# Mutating a nanobody against L-dopachrome isomerase

The target is L-dopachrome isomerase from Lingula unguis, possibly a single domain of it: MPLCRLETNLSKEQIPEDFLIKLTEKLAEIMNRPQDQFFVVMQPNMTIYHDFKQLPSVILTIKAAERFNPDNNKKYFPEIVKLFLSQLKVEPEKLVILFEDVSPDFVGTGEGLMSQTM

The starting binder is a 118-residue nanobody: QVQLVETGGGLVQPGGSLKLSCAASGSISRIFMSGWYRQAPGKQRELVATMFSGGFTYSEDSVKGRFTISRDNAKNTVYLQMNSLKPEDTAVYYCNAAVFDDDFEEYWGQGTQVTVSS

The site is a helical stretch of the target from K74 to S86, followed by a loop from L88 to P92. It mixes hydrophobic residues (F77, P78, V81, L85) with charged ones (K74, K75, K82, K89, E91). The binder's CDR1 and CDR2 lie against the helix, and CDR3 reaches across to the loop. Numbering is sequential along each chain and follows no antibody scheme.

Nothing here is measured in a lab: structures and effects alike are computed predictions. Each step is made on, and compared with, the baseline, meaning the best design so far.

## Step 1: F32G

F32G is predicted to destabilize the complex. The binder's F32, in CDR1, rests on target L85, and with glycine there no reliable binding pose emerges. Removing the whole side chain probably uncovers a hydrophobic spot and loosens the loop. The starting design remains the baseline.

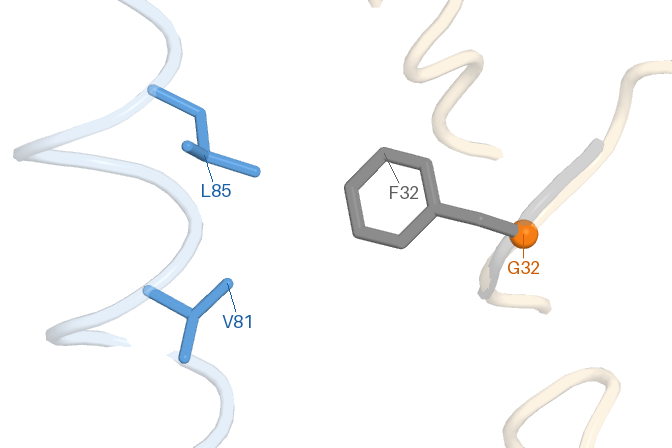
F32G near target V81 and L85, with the variant overlaid on the earlier pose, the old side chain gray, the new one orange and target residues blue. Only one of the repeated predictions is pictured each time, with dashes for its possible hydrogen bonds; the text goes by what most predictions agree on, which may be fewer bonds.

## Step 2: F56L and E106G

Together, F56L and E106G are expected to reduce affinity. In the baseline, CDR2's F56 leans on target K74, and CDR3's E106 forms a salt bridge with target K82. The variant cannot be placed with confidence, and either mutation could be responsible. Both are dropped.

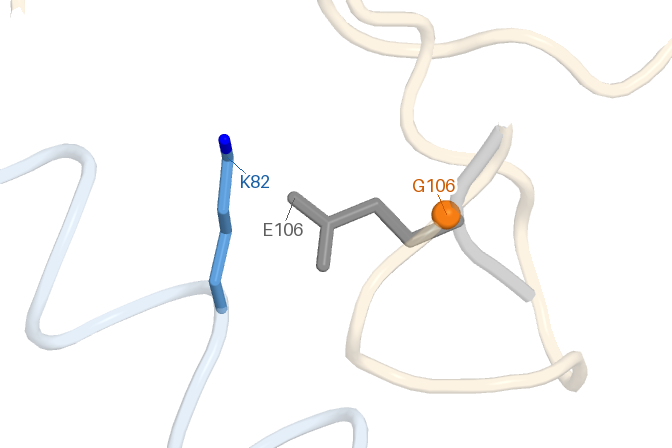
E106G beside target K82, with the variant overlaid on the earlier pose.

## Step 3: T50I and F100Y

For T50I with F100Y, the predicted effect is positive. In CDR2, I50 sits on target P78 as threonine did, offering the proline ring a more hydrophobic partner. In CDR3, Y100 keeps phenylalanine's contacts with target V90, E91 and P92, adds L85, and hydrogen-bonds to the V90 backbone.

The binder's D102 also gains a backbone hydrogen bond to target K89, and its D61 no longer sits near the like-charged target D71. The gain cannot be split between the mutations, and both enter the baseline.

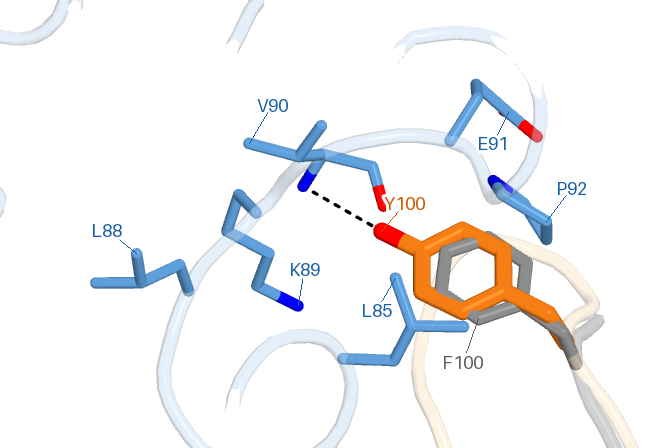
F100Y with target L85 and the loop from L88 to P92.

## Step 4: F52M and F104Y

The pair F52M and F104Y is predicted to stabilize the complex. CDR2's M52 stays on target F77 and V81 but gives up P78, which the binder's F56 picks up. CDR3's Y104 holds target L85 and S86 while losing K82, and the salt bridge from binder K64 to target D71 disappears.

A flexible methionine may fit the helix more easily than a rigid ring, but the contacts offer no clear explanation. Both mutations are kept.

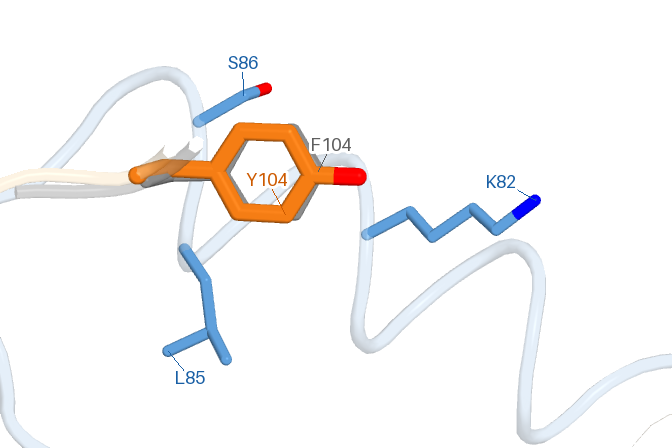
F104Y beside target K82, L85 and S86.

## Step 5: Y104M

With Y104M, the predicted effect is neutral. Methionine covers target L85 and S86, as tyrosine does, and also reaches K82. Elsewhere, binder F56 loses touch with target F77, and binder D102 is no longer close to the like-charged target E91. A long, nonpolar side chain can apparently stand in for the ring. The baseline keeps Y104.

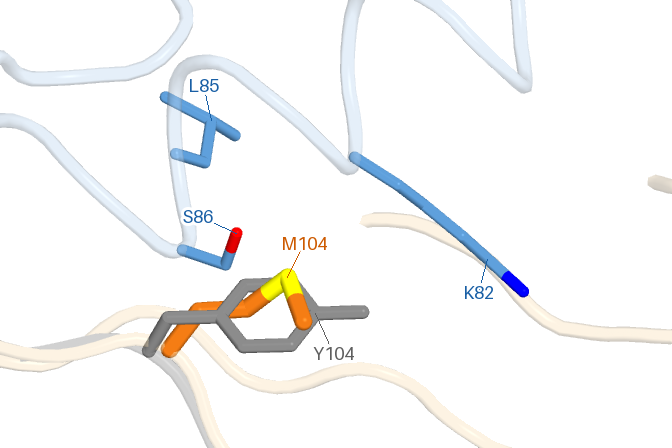
Y104M beside target K82, L85 and S86.

## Step 6: I50L

I50L is expected to leave affinity about the same. Either isomer lies against target P78, though the variant loses the contact between binder F56 and target F77. At this size, the position seems indifferent to where the side chain branches. I50 stays.

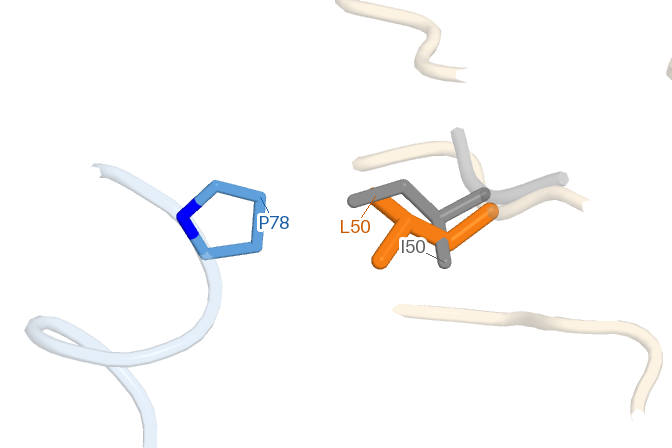
I50L next to target P78.

## Step 7: F56S

F56S is expected to enhance affinity. The binder's F56 lies across target K74, F77 and P78, whereas serine makes no lasting contact. Other binder residues engage instead: F32 and M33 reach target V81, and M52 gains P78.

The bulky ring may have been keeping its neighbors from settling onto the helix. The gain comes even though binder E106 loses its salt bridge to target K82, so that bridge looks dispensable. S56 joins the baseline.

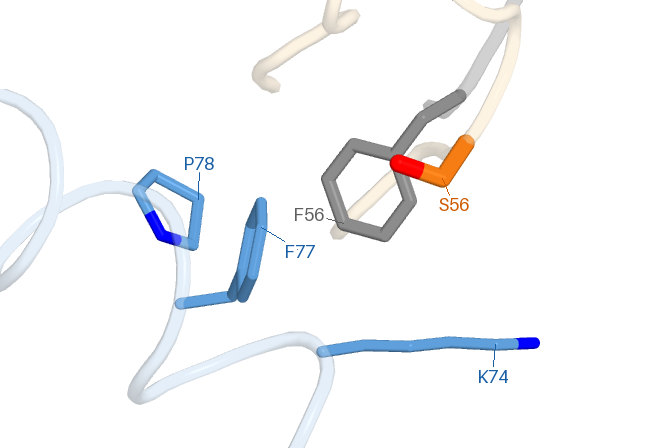
F56S with target K74, F77 and P78.

## Step 8: S53L and Y100F

Combining S53L with Y100F has a negative predicted effect. CDR2 position 53 has no persistent target contact as serine or leucine. F100 still lies on target V90, E91 and P92, but loses L85 and the hydrogen bond to the V90 backbone. That makes position 100 the likelier cause, though this pair cannot prove it. Neither mutation is retained.

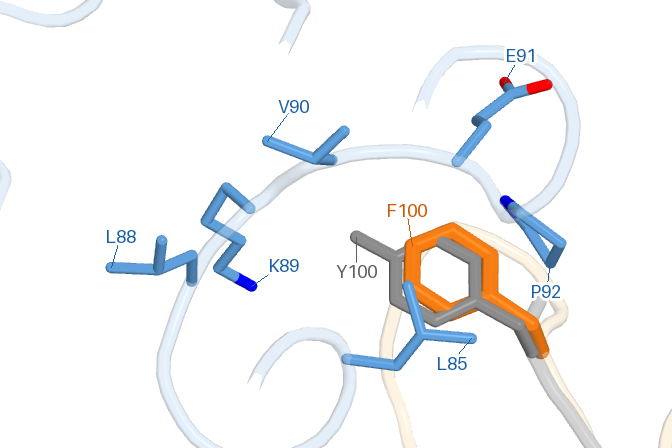
Y100F with target L85 and residues L88 to P92.

## Step 9: Y58N and Y104F

Y58N plus Y104F is predicted to destabilize the complex. CDR2's N58 still meets target K74 and K75, and F104 touches target K82 as well as L85 and S86. Salt bridges even form from binder D61 to target K75 and from binder E106 to target K82.

The contacts alone do not explain the loss. Asparagine may cover the lysines' hydrocarbon stems less well than a ring, or the hydroxyl at 104 may matter. The baseline is unchanged.

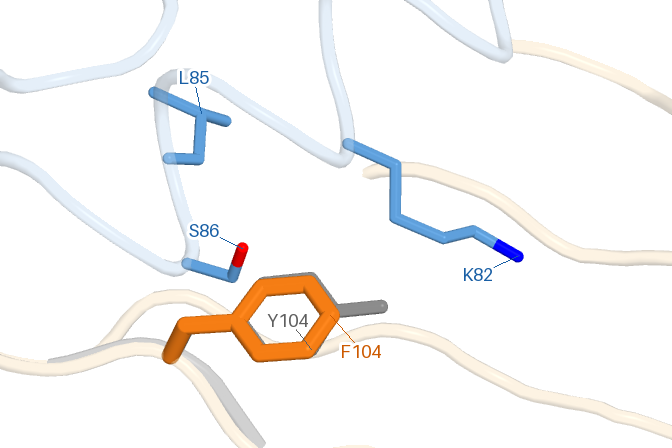
Y104F beside target K82, L85 and S86.

## Step 10: I28T and F32V

I28T and F32V, both in CDR1, are together expected to enhance affinity. Position 28 has no regular target contact before or after. V32 keeps phenylalanine's contacts with target L85 and P92 and gives up V81.

Given the glycine result, position 32 may need some hydrophobic bulk, with valine supplying enough. Threonine could also help by influencing the loop's shape, so neither gets sole credit. Both are carried forward.

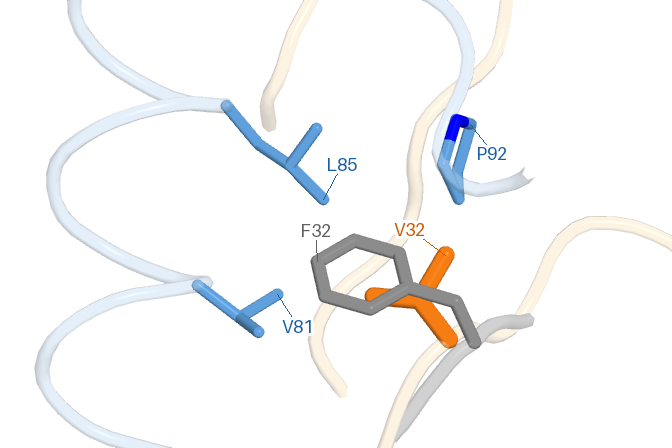
F32V with target V81, L85 and P92.

## Step 11: Y100E and E106D

For Y100E with E106D, the predicted effect is strongly negative, and no dependable pose is found. Binder E106 only grazes target K82 in the baseline, while Y100 spans target L85 and V90 to P92. Replacing that ring with an acid near target E91 is the more plausible cause, although the mutations are not separated. Both are discarded.

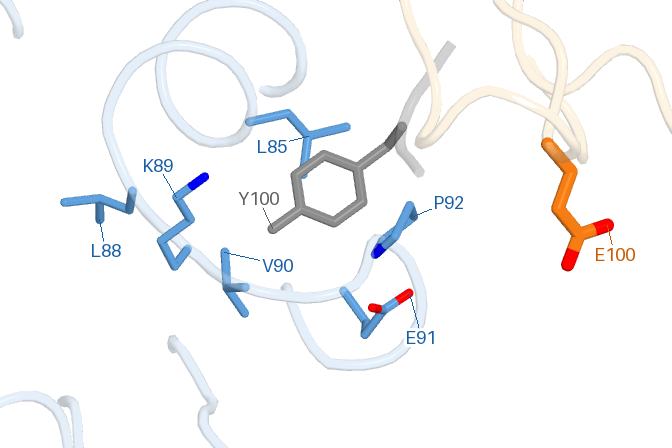
Y100E with target L85 and L88 to P92, the variant overlaid on the earlier pose.

## Step 12: Y100F

On its own, Y100F is expected to reduce affinity. The ring still contacts target L85, V90, E91 and P92, but the hydrogen bond to the V90 backbone is gone. Since only a hydroxyl has been removed, this is good evidence that the bond contributes. Y100 stays in the baseline.

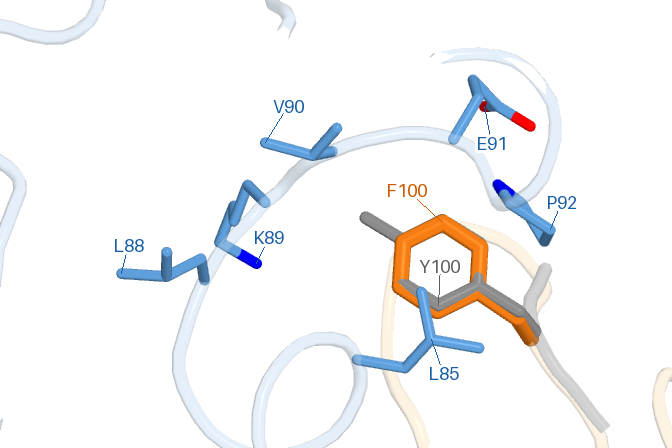
Y100F against target L85 and the L88 to P92 loop.

## Step 13: T57Q and Y104E

T57Q with Y104E is predicted to destabilize the complex. CDR2 position 57 loses its faint contact with target K74. Where Y104 covered target K82, L85 and S86, glutamate merely brushes S86 and Q87, perhaps because a charge is a poor partner for leucine.

The pose shifts, separating binder M52, Y58 and Y100 from target P78, K75 and L85, respectively. Binder Y37 gains a hydrogen bond to target E79, but binder D61 and K64 land near like charges, target D71 and K74. The baseline stands.

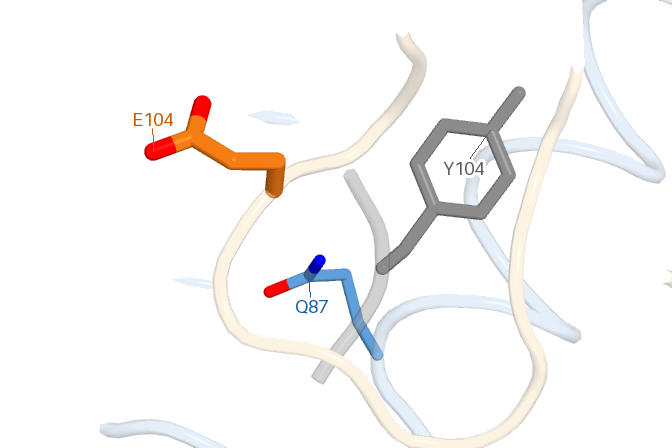
Y104E near target Q87, with the old binder overlaid on the new pose.

## Step 14: Y58K and Y104A

Y58K and Y104A together are expected to reduce affinity sharply. Neither new side chain holds onto the target, and the binder adopts a different pose. K58 would bring a positive charge up to target K74 and K75, while A104 is probably too short to cover target K82, L85 and S86. Neither is adopted.

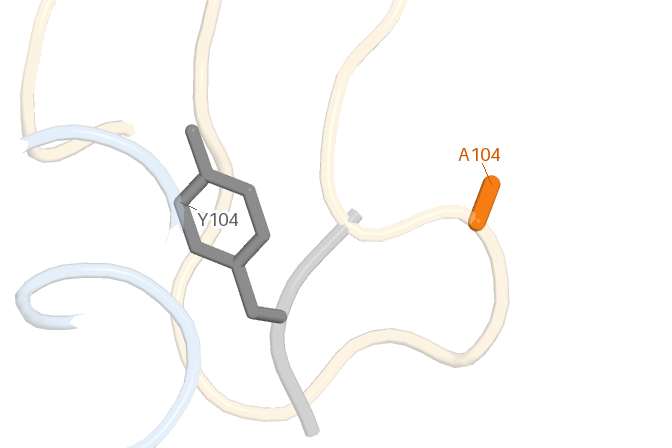
Y104A with the old binder overlaid on the new pose and no target residue near enough to draw.

## Step 15: I50Y and Y104F

The predicted effect of I50Y with Y104F is strongly negative. Y50 remains on target P78 and adds a hydrogen bond to the target K74 backbone, while F104 keeps tyrosine's contacts. The salt bridges seen in step 9 return.

However, binder M52 loses target P78 and V81. A large ring at 50 may crowd it off the helix, though Y104F could share the blame. The baseline keeps I50 and Y104.

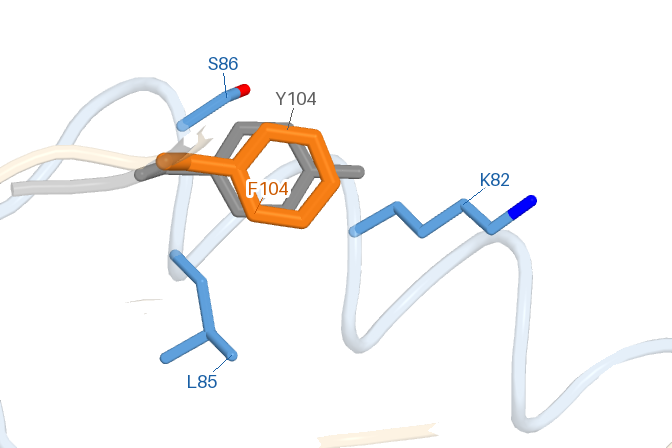
Y104F with target K82, L85 and S86.

## Step 16: Y100D and D102G

Y100D paired with D102G is predicted to destabilize the complex severely. D100 still touches target L85 and P92, but loses the V90 hydrogen bond and puts a negative charge beside target E91. G102 removes a similar charge pairing with E91, yet forfeits the backbone hydrogen bond to target K89. Binder M33 also leaves target P78. CDR3's hold on the loop appears to suffer at both positions, and the pair is set aside.

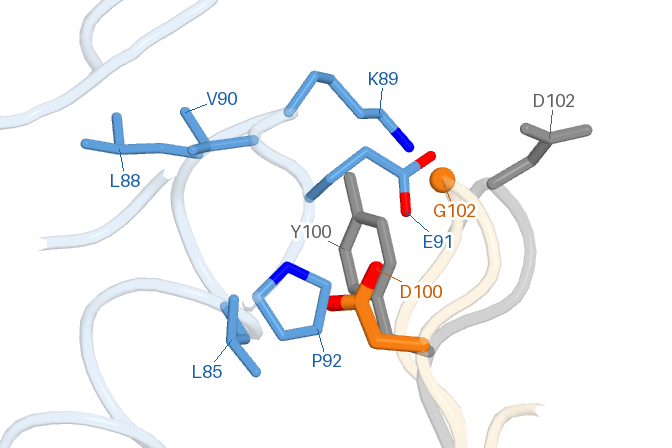
Y100D and D102G with target L85 and L88 to P92.

## Step 17: Y104G and E106R

Y104G with E106R is expected to reduce affinity greatly, and the variant has no trustworthy pose. Glycine removes the side chain covering target K82, L85 and S86, while arginine replaces an acid near K82 with a positive charge. Either could be disruptive, and the baseline keeps neither.

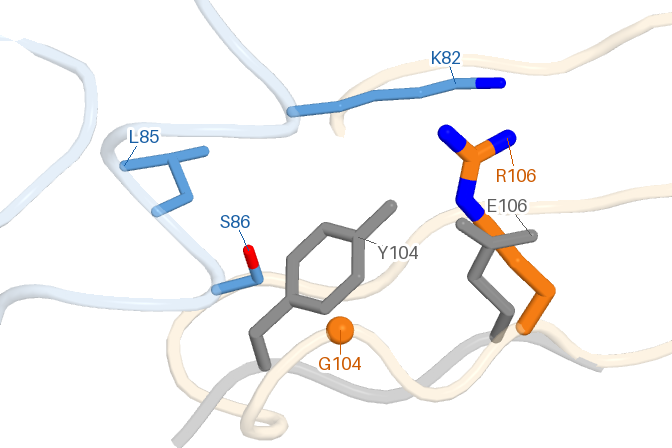
Y104G and E106R near target K82, L85 and S86, with the variant overlaid on the earlier pose.

## The final design

The best design is the baseline from step 10: QVQLVETGGGLVQPGGSLKLSCAASGSTSRIVMSGWYRQAPGKQRELVAIMMSGGSTYSEDSVKGRFTISRDNAKNTVYLQMNSLKPEDTAVYYCNAAVYDDDYEEYWGQGTQVTVSS

It carries I28T, F32V, T50I, F52M, F56S, F100Y and F104Y. Its predicted affinity is far better than the starting design's, although the modelled interface is only moderately confident.

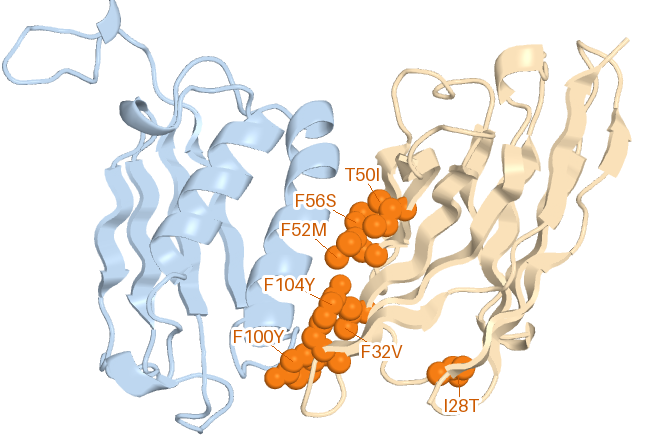
The final complex, with the target pale blue, the binder pale orange and side chains that differ from the start as orange spheres.

## What this target wants

Along the target helix, the predictions favor medium-sized hydrophobic side chains. Binder M33 and M52 share target P78 and V81, isoleucine or leucine at 50 meets P78, and V32 covers L85 and P92. Position 56 does better as a small serine than as phenylalanine, while Y58 lies against target K74 and K75.

In CDR3, the clearest preference is tyrosine at 100, with its ring on the target loop and a hydrogen bond to the V90 backbone. Position 104 favors a large, uncharged side chain, tyrosine or methionine, over target K82, L85 and S86. Polar contacts complete the modelled interface: binder R30 with target E91, Y37 with target K82, and D103 and the D102 backbone with target K89.

The predictions argue against glycine at 32 and against removing the hydroxyl at 100. On the weaker evidence of paired mutations, they also disfavor acids at 100 or 104, tiny residues at 104, a large ring at 50, and positive charges facing the target's lysines. Extra salt bridges do not make up for such changes here, so close hydrophobic fit and the hydrogen bond from Y100 appear to come first.